The target is bacterial D,D-heptose 1,7-bisphosphate phosphatase.

Target sequence: MKNQAVFLDRDGTINTDIGYLNHPDQLELIPRAAHAIKLLNDAGFITVVITNQAGIAKGFLHEALIPEIHNRLSALLNTENARIDRFYYCPHHPEAAVEHYRIACQCRKPLPGLVFQAARELEIDVLHSYVVGDKSCDIELAHNVGATAIMVLTGYGTRELTKHREANLKPPHYIAPDLYDAVQLILNDSSKK

Starting minibinder sequence: DDDDDDDDDDDDEEEERRRREERARRLFDAIVKFIEEALEADDEEEVDERVEKFLKEVEEGDFTDEDKERADNAVRIIRRYKREKFRKR

Here is the predicted structure of the unmutated complex.
């Protein structure tokens, strides 16, 4: 039996989105994000961050800082006994200033590469898993892999809802005001399965 | 002749799938419009008016009970926003 997971966007979903976050000290949790993640931990979900970090490709952030930023995020969450089981990120962008990062990858959301990597490494049943994010690409990612799509209205969520609708893209299964309420939807939805 | 039964079953399943997708799209469009309008409201009364208009639109539409639960969730989002925006005044 494979594990259920919740795939989480980082910026705008767990922590405040400040654009190109480039230092651990800039991290600030969105209210109740740690509590939401703890509820997922207690319910037995694998918690996985999937984040596009185009700031690396554009030269706004050294890739070497990613582990430090994710360690800081984990430390903030751990103060409330919450954990992220695995972090994945895409450093690429087709318009990258740095040639090493200017590639047509399979890992930049909404492409499914990081979800499939996580599923292999953590034995995740993606079809019974969830994707939660504040951007249109997170909703597309969920549909691309067959997971349940949940849009949050923190971060860029309201503007991204409009963008998603105007692009005539497949709607999210749920919309929630923040990660905490998204987790309540997940817990209720998963109990019906 | 036997193929007629199979074709009818396939057509019914495809038509039901199309109806679900069309309802999901209509609901999503209504929710996004509702959220956008409610966030632009100037006072609590205007928010309440938009909630009532939205709920009437959903009730009068051809929506399932599950769709109505999603609509109620959108209303909870906006009522929470209303309390936070106007309570501090």
């Amino acid at each position: 039996m494979k594990n259920q997971a919740v795939f989480l966007d980082r910026d705008g979903t767990i922590n405040t989105d400040i654009g190109y976050l480039n230092h651990p000290d800039q991290l600030e949790l969105i209210p109740r994000a740690a509590h939401a993640i703890k509820l997922l931990n207690d319910a037995g979900f694998i918690t996985v961050v999937i984040t596009n970090q185009a700031g690396i490709a554009k030269g706004f952030l050294h890739e070497a800082l990613i582990p430090e930023i994710h360690n800081r995020l984990s430390a903030l969450l751990n103060t409330e006994n919450a954990r992220i089981d695995r972090f994945y990120y895409c450093p690429h962008h087709p318009e990258a200033a740095v040639e090493h990062y200017r590639i047509a990858c399979q890992c930049r959301k909404p492409l499914p590469g990081l979800v499939f990597q996580a599923a292999r490494e953590l034995e995740i049943d993606v079809l019974h898993s969830y994707v939660v994010g504040d951007k249109s690409c997170d909703i597309e990612l969920a549909h691309n892999v067959g997971a349940t799509a949940i849009m949050v209205l923190t971060g860029y969520g309201t503007r991204e809802l409009t963008k998603h609708r105007e692009a005539n893209l497949k709607p999210p299964h749920y919309i929630a005001p923040d990660l905490y309420d998204a987790v309540q939807l997940i817990l209720n939805d998963s109990s019906k399965k | 002749d036997d193929d007629d039964d199979d074709d009818d079953d396939d057509d019914d399943e495809e038509e039901e799938r199309r109806r679900r997708e069309e309802r999901a799209r209509r609901l999503f469009d209504a929710i996004v419009k509702f959220i956008e309008e409610a966030l632009e409201a100037d006072d609590e009364e205007e928010v309440d008016e938009r909630v009532e208009k939205f709920l009437k639109e959903v009730e009068e539409g051809d929506f399932t009970d599950e769709d109505k639960e999603r609509a109620d969730n959108a209303v909870r989002i906006i009522r929470r926003y209303k309390r936070e925006k106007f309570r501090k005044r």

All structures and binding effects here are computed predictions, not experimental findings.

The first mutant combines R25Q and D29N in binder helix 1. R25 rests against target N168 and hydrogen-bonds to the backbone of target L169, while D29 lies against target R165. As long as both edits are included, the binder is predicted to outbind the starting design. Q25 now meets target P171, and N29 stays against R165. Removing a positive charge near target K170 may help, though neither edit is tested alone. This becomes the working design.

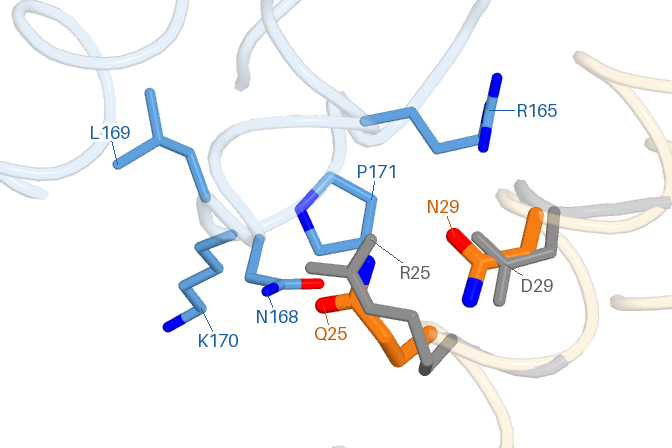
R25Q and D29N near target R165, N168, L169 and P171, with old side chains gray, new ones orange and target residues blue. Here and below, any dashes link polar atoms that lie close in one sampled model; a bond that most other predictions lack is treated as absent in the text.

F28I shrinks a helix 1 side chain nestled among target L161, H164, R165, P171, P172 and I175. Once it is made, the predicted interaction is undermined. The binder docks differently, with I28 against target D181, Q184 and L185. A short, branched side chain probably cannot fill the original pocket as the ring does. F28 stays.

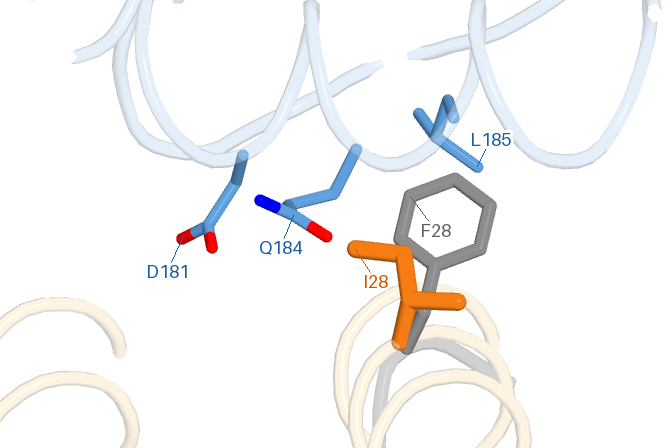
F28I near target D181, Q184 and L185, with the old binder laid onto the new pose.

L27I in helix 1 and D42K in a loop alter binder residues that make no lasting target contact. This mutant is predicted to bind more strongly than the working design. Neither new residue engages the target either, so contacts do not explain the gain. Both edits are carried forward.

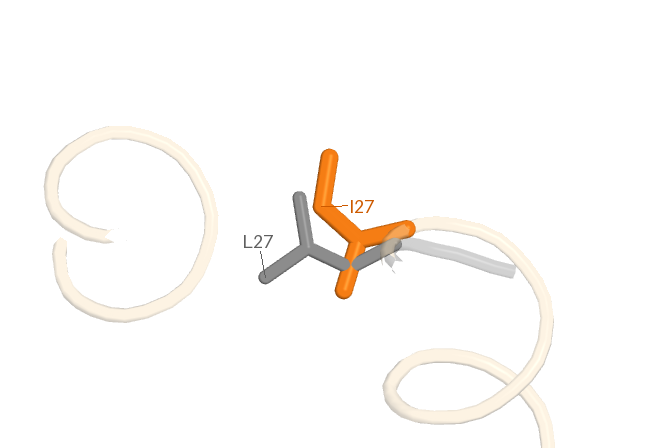
L27I, with no target residue close enough to draw.

E36R comes with I77T. In the working design, E36 hydrogen-bonds to target T162 and forms a salt bridge with target R165, while I77 in helix 3 covers target I175, A176 and P177. What the pair produces is much weaker predicted binding, and the binder cannot be placed reliably. Reversing the charge beside R165 and shrinking a hydrophobic contact could each contribute. Neither edit is kept.

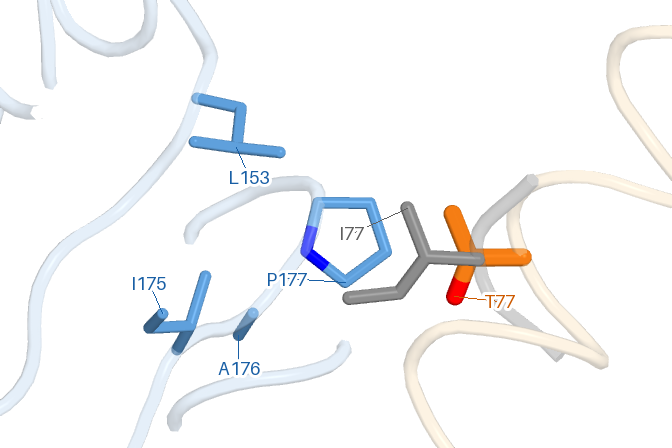
I77T near target L153, I175, A176 and P177, with the mutant laid onto the earlier pose.

N29G and R80G remove two binder side chains. N29 leans on target R165, and R80 in helix 3 pairs with target D181 while sitting near the like charge of target R32. This mutant is a worse predicted binder than the working design. G29 only grazes R165, G80 has no stable partner, and binder F28 loses target I175. The missing salt bridge and glycine's tendency to loosen helices are both plausible causes. The pair is dropped.

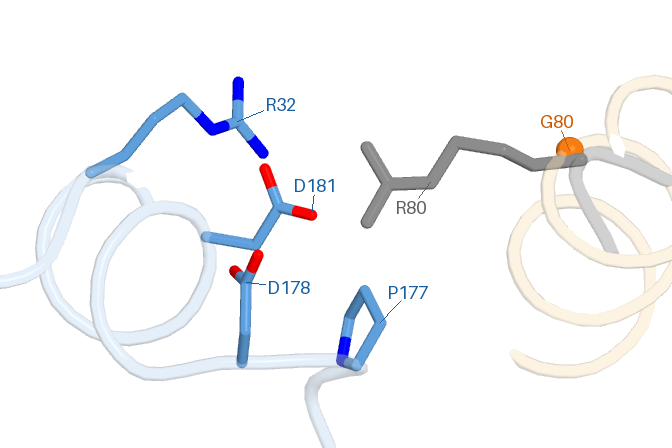
R80G near target R32, P177, D178 and D181.

E36W and I77Y put aromatic rings in place of the glutamate that engages target T162 and R165 and the isoleucine over target I175 to P177. For this mutant, predicted binding strength shrinks sharply. W36 meets target T158 and still hydrogen-bonds to T162, while Y77 touches target L153 and P177. Binder R70 and R76 gain polar contacts, but two hydrogen bonds to the target backbone disappear: binder Q25 to L169 and binder N73 to I175. The bulky rings may shift the helices out of position. Both edits are discarded.

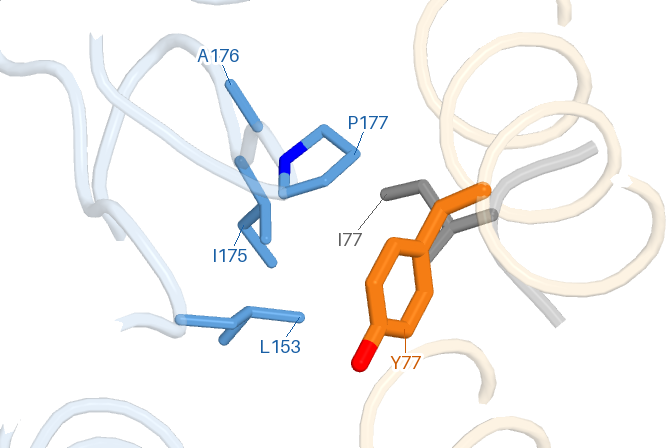
I77Y near target L153, I175, A176 and P177.

F28W enlarges the ring in the pocket between target L161 and P171, and L39F replaces a helix 1 leucine resting on target T158. With both included, the binder is expected to fall far short of the working design. No dependable bound arrangement emerges. Tryptophan may be too large for the pocket, but its effect cannot be separated from that of L39F. Neither is retained.

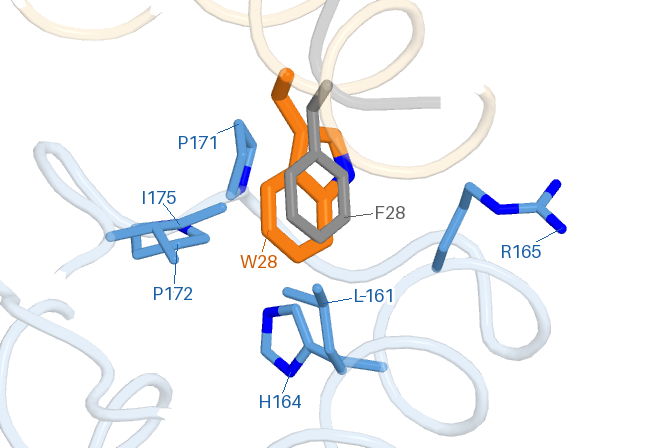
F28W among target L161, H164, R165, P171, P172 and I175.

Q25H is paired with R80K. Q25 touches target P171 and bonds to the L169 backbone, and R80 forms the salt bridge with target D181. Once these edits are made, the modelled interaction weakens. H25 keeps P171 but hydrogen-bonds to target N168 instead, while K80 preserves the salt bridge and remains near target R32. The lost backbone bond is one possible cause, though lysine may also be an imperfect substitute. The working design stands.

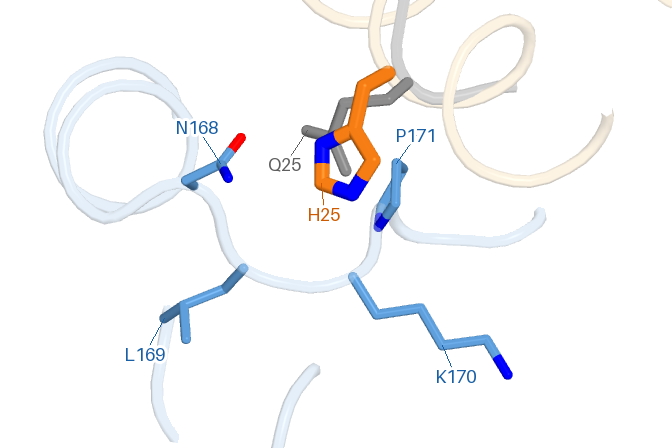
Q25H near target N168, L169, K170 and P171.

F28M and V32M change the pocket phenylalanine and its neighbor one turn along, which touches target L161 and R165. This mutant is computed to bind more weakly than the working design. M28 slides toward target H173 and Y174, and M32 takes over much of the pocket. Binder I35 gains contacts, but binder Q25 and N73 lose their bonds to the target backbone. Two flexible chains seem to seat the helix less well than a ring and a compact valine. The edits are set aside.

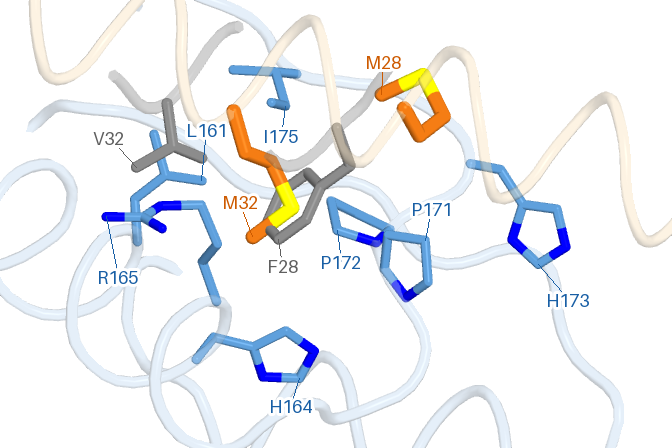
F28M and V32M among target L161, H164, R165, P171, P172, H173 and I175.

L39N replaces the leucine on target T158, and N73M replaces the helix 3 asparagine that bonds to the backbone of target I175. What they produce is far weaker predicted binding. N39 scarcely reaches T158, and M73 only brushes target I175 and L185. Binder R70 gains a bond to the target H173 backbone, but binder Q25 and I77 lose packing. Methionine cannot reproduce the amide's hydrogen bond, which may account for part of the loss. Neither edit is adopted.

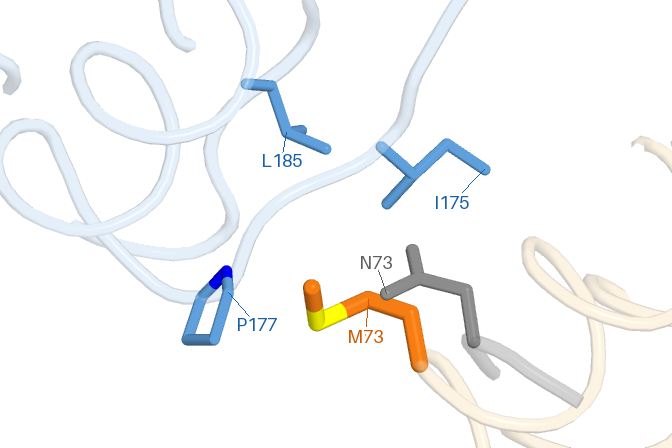
N73M near target I175, P177 and L185.

A24L extends a helix 1 alanine that just reaches target P171, and F28Y adds a hydroxyl to the ring in the pocket. This mutant is predicted to be a much worse binder than the working design. L24 settles on P171 and binder E21 pairs with target K170, but Y28 lacks the contact with target H164, and binder Q25 and N73 lose their backbone partners. The pocket may accommodate the hydroxyl poorly, though leucine could share responsibility. Both are dropped.

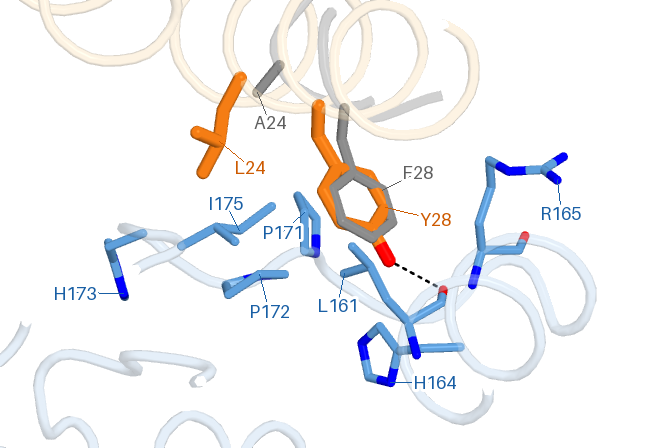
F28Y and A24L near target L161, H164, R165, P171, H173 and I175.

L39N and R80G together replace the leucine against target T158 and the arginine paired with target D181. For this mutant, computed binding strength falls steeply. N39 makes only glancing contact and G80 holds none steadily. The loss probably reflects some combination of reduced packing, the missing salt bridge and a more flexible helix. The working design is unchanged.

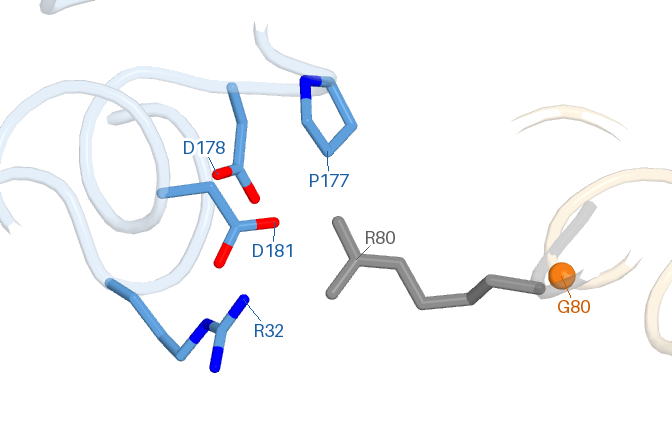
R80G beside target R32, P177, D178 and D181.

Q25M alone replaces the glutamine that touches target P171 and bonds to the L169 backbone. As long as it is included, the binder is expected to underperform the working design. M25 keeps the proline contact without the hydrogen bond, suggesting that the amide contributes more than bulk. Q25 stays.

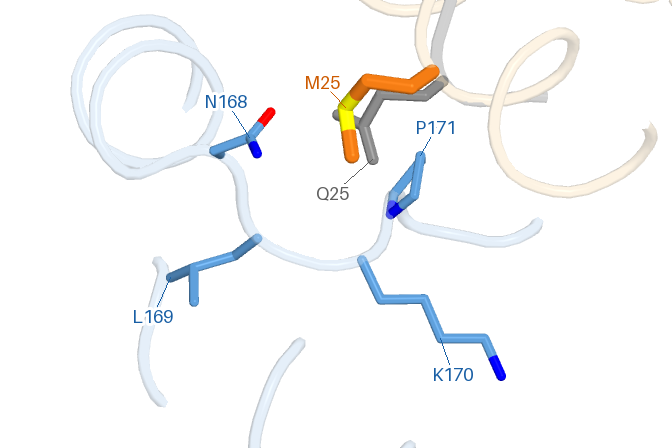
Q25M near target N168, L169, K170 and P171.

E36T shortens and neutralizes the residue that engages target T162 and R165. Once it is made, the predicted interaction remains about as strong as in the working design. T36 only skims target T158 and T162, and binder L39 loses its packing against T158. The glutamate's polar contacts apparently add little net benefit, perhaps because water competes for them. E36 is retained.

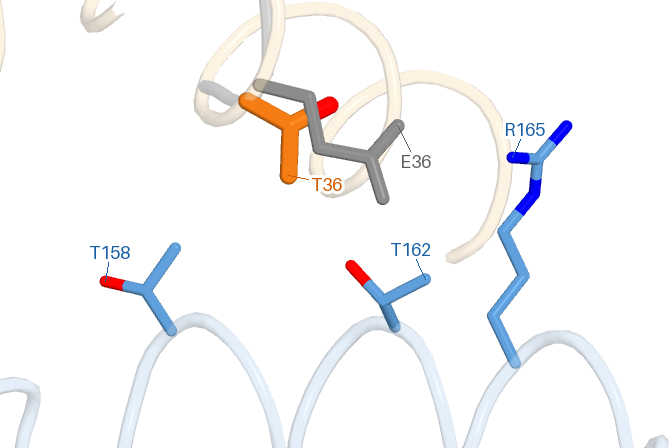
E36T near target T158, T162 and R165.

A24W places a large ring where alanine hardly reaches target P171. This mutant is predicted to bind more strongly than the working design. W24 spreads across target K170, P171 and H173, probably covering loop surface that alanine leaves open, and aromatic rings generally pack well against proline. The edit joins the working design.

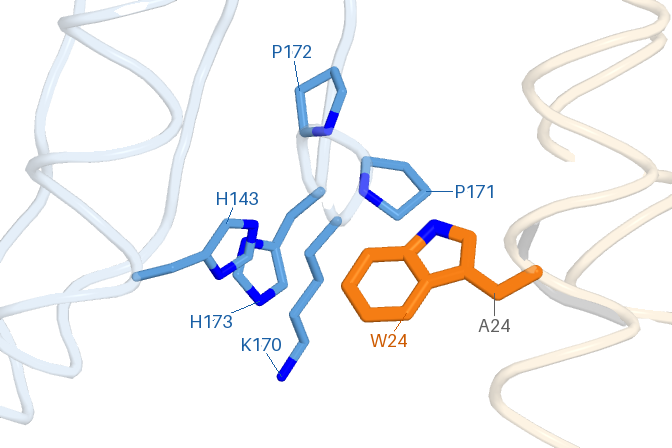
A24W near target H143, K170, P171, P172 and H173.

D2P changes a binder loop residue with no lasting target contact, and L39R replaces the leucine on target T158. What the pair produces is essentially unaltered predicted binding. P2 finds no steady partner and R39 only grazes T158, suggesting that close packing there is dispensable. Neither edit is carried forward.

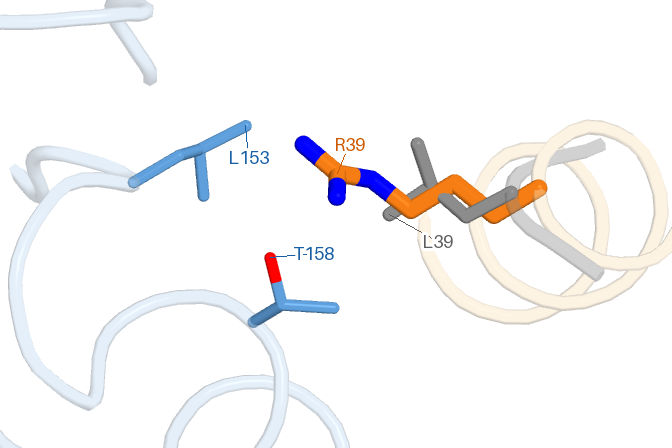
L39R near target L153 and T158.

The best design overall carries A24W, R25Q, L27I, D29N and D42K. It is predicted to bind far better than the starting design, with a confidently modelled interface.

Final sequence: DDDDDDDDDDDDEEEERRRREERWQRIFNAIVKFIEEALEAKDEEEVDERVEKFLKEVEEGDFTDEDKERADNAVRIIRRYKREKFRKR

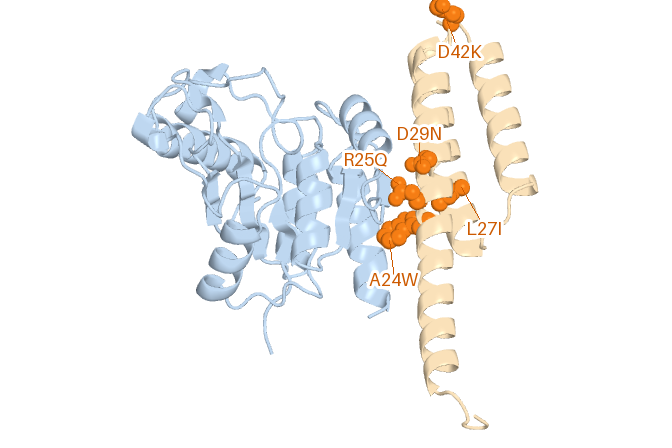
The final complex, with the target pale blue, the binder pale orange and side chains that differ from the start as orange spheres.

The predictions favor a binder anchored by phenylalanine at position 28, in the pocket formed by target L161, H164, R165, P171, P172 and I175, with binder V32 and N29 alongside. Every mutant replacing that ring fares worse, although only isoleucine is tested alone. Against the target loop from L169 to H173, they favor tryptophan at binder position 24 for broad packing and glutamine at 25 for a backbone hydrogen bond, each supported by a single-edit comparison.

On helix 3, the favored set is N73 bonding to the target I175 backbone, a hydrophobic I77 over target I175 and P177, and R80 paired with target D181, though this evidence comes entirely from paired edits. Binder I27 and K42 are worth keeping together despite lying outside the interface. Binder positions 36 and 39 tolerate some change, accepting threonine and arginine respectively, but mutants with arginine or tryptophan at 36, or asparagine or phenylalanine at 39, do poorly alongside their companion edits. The predictions argue against glycines in the contact helices and against substitutions that gain packing at the expense of hydrogen bonds to the target backbone.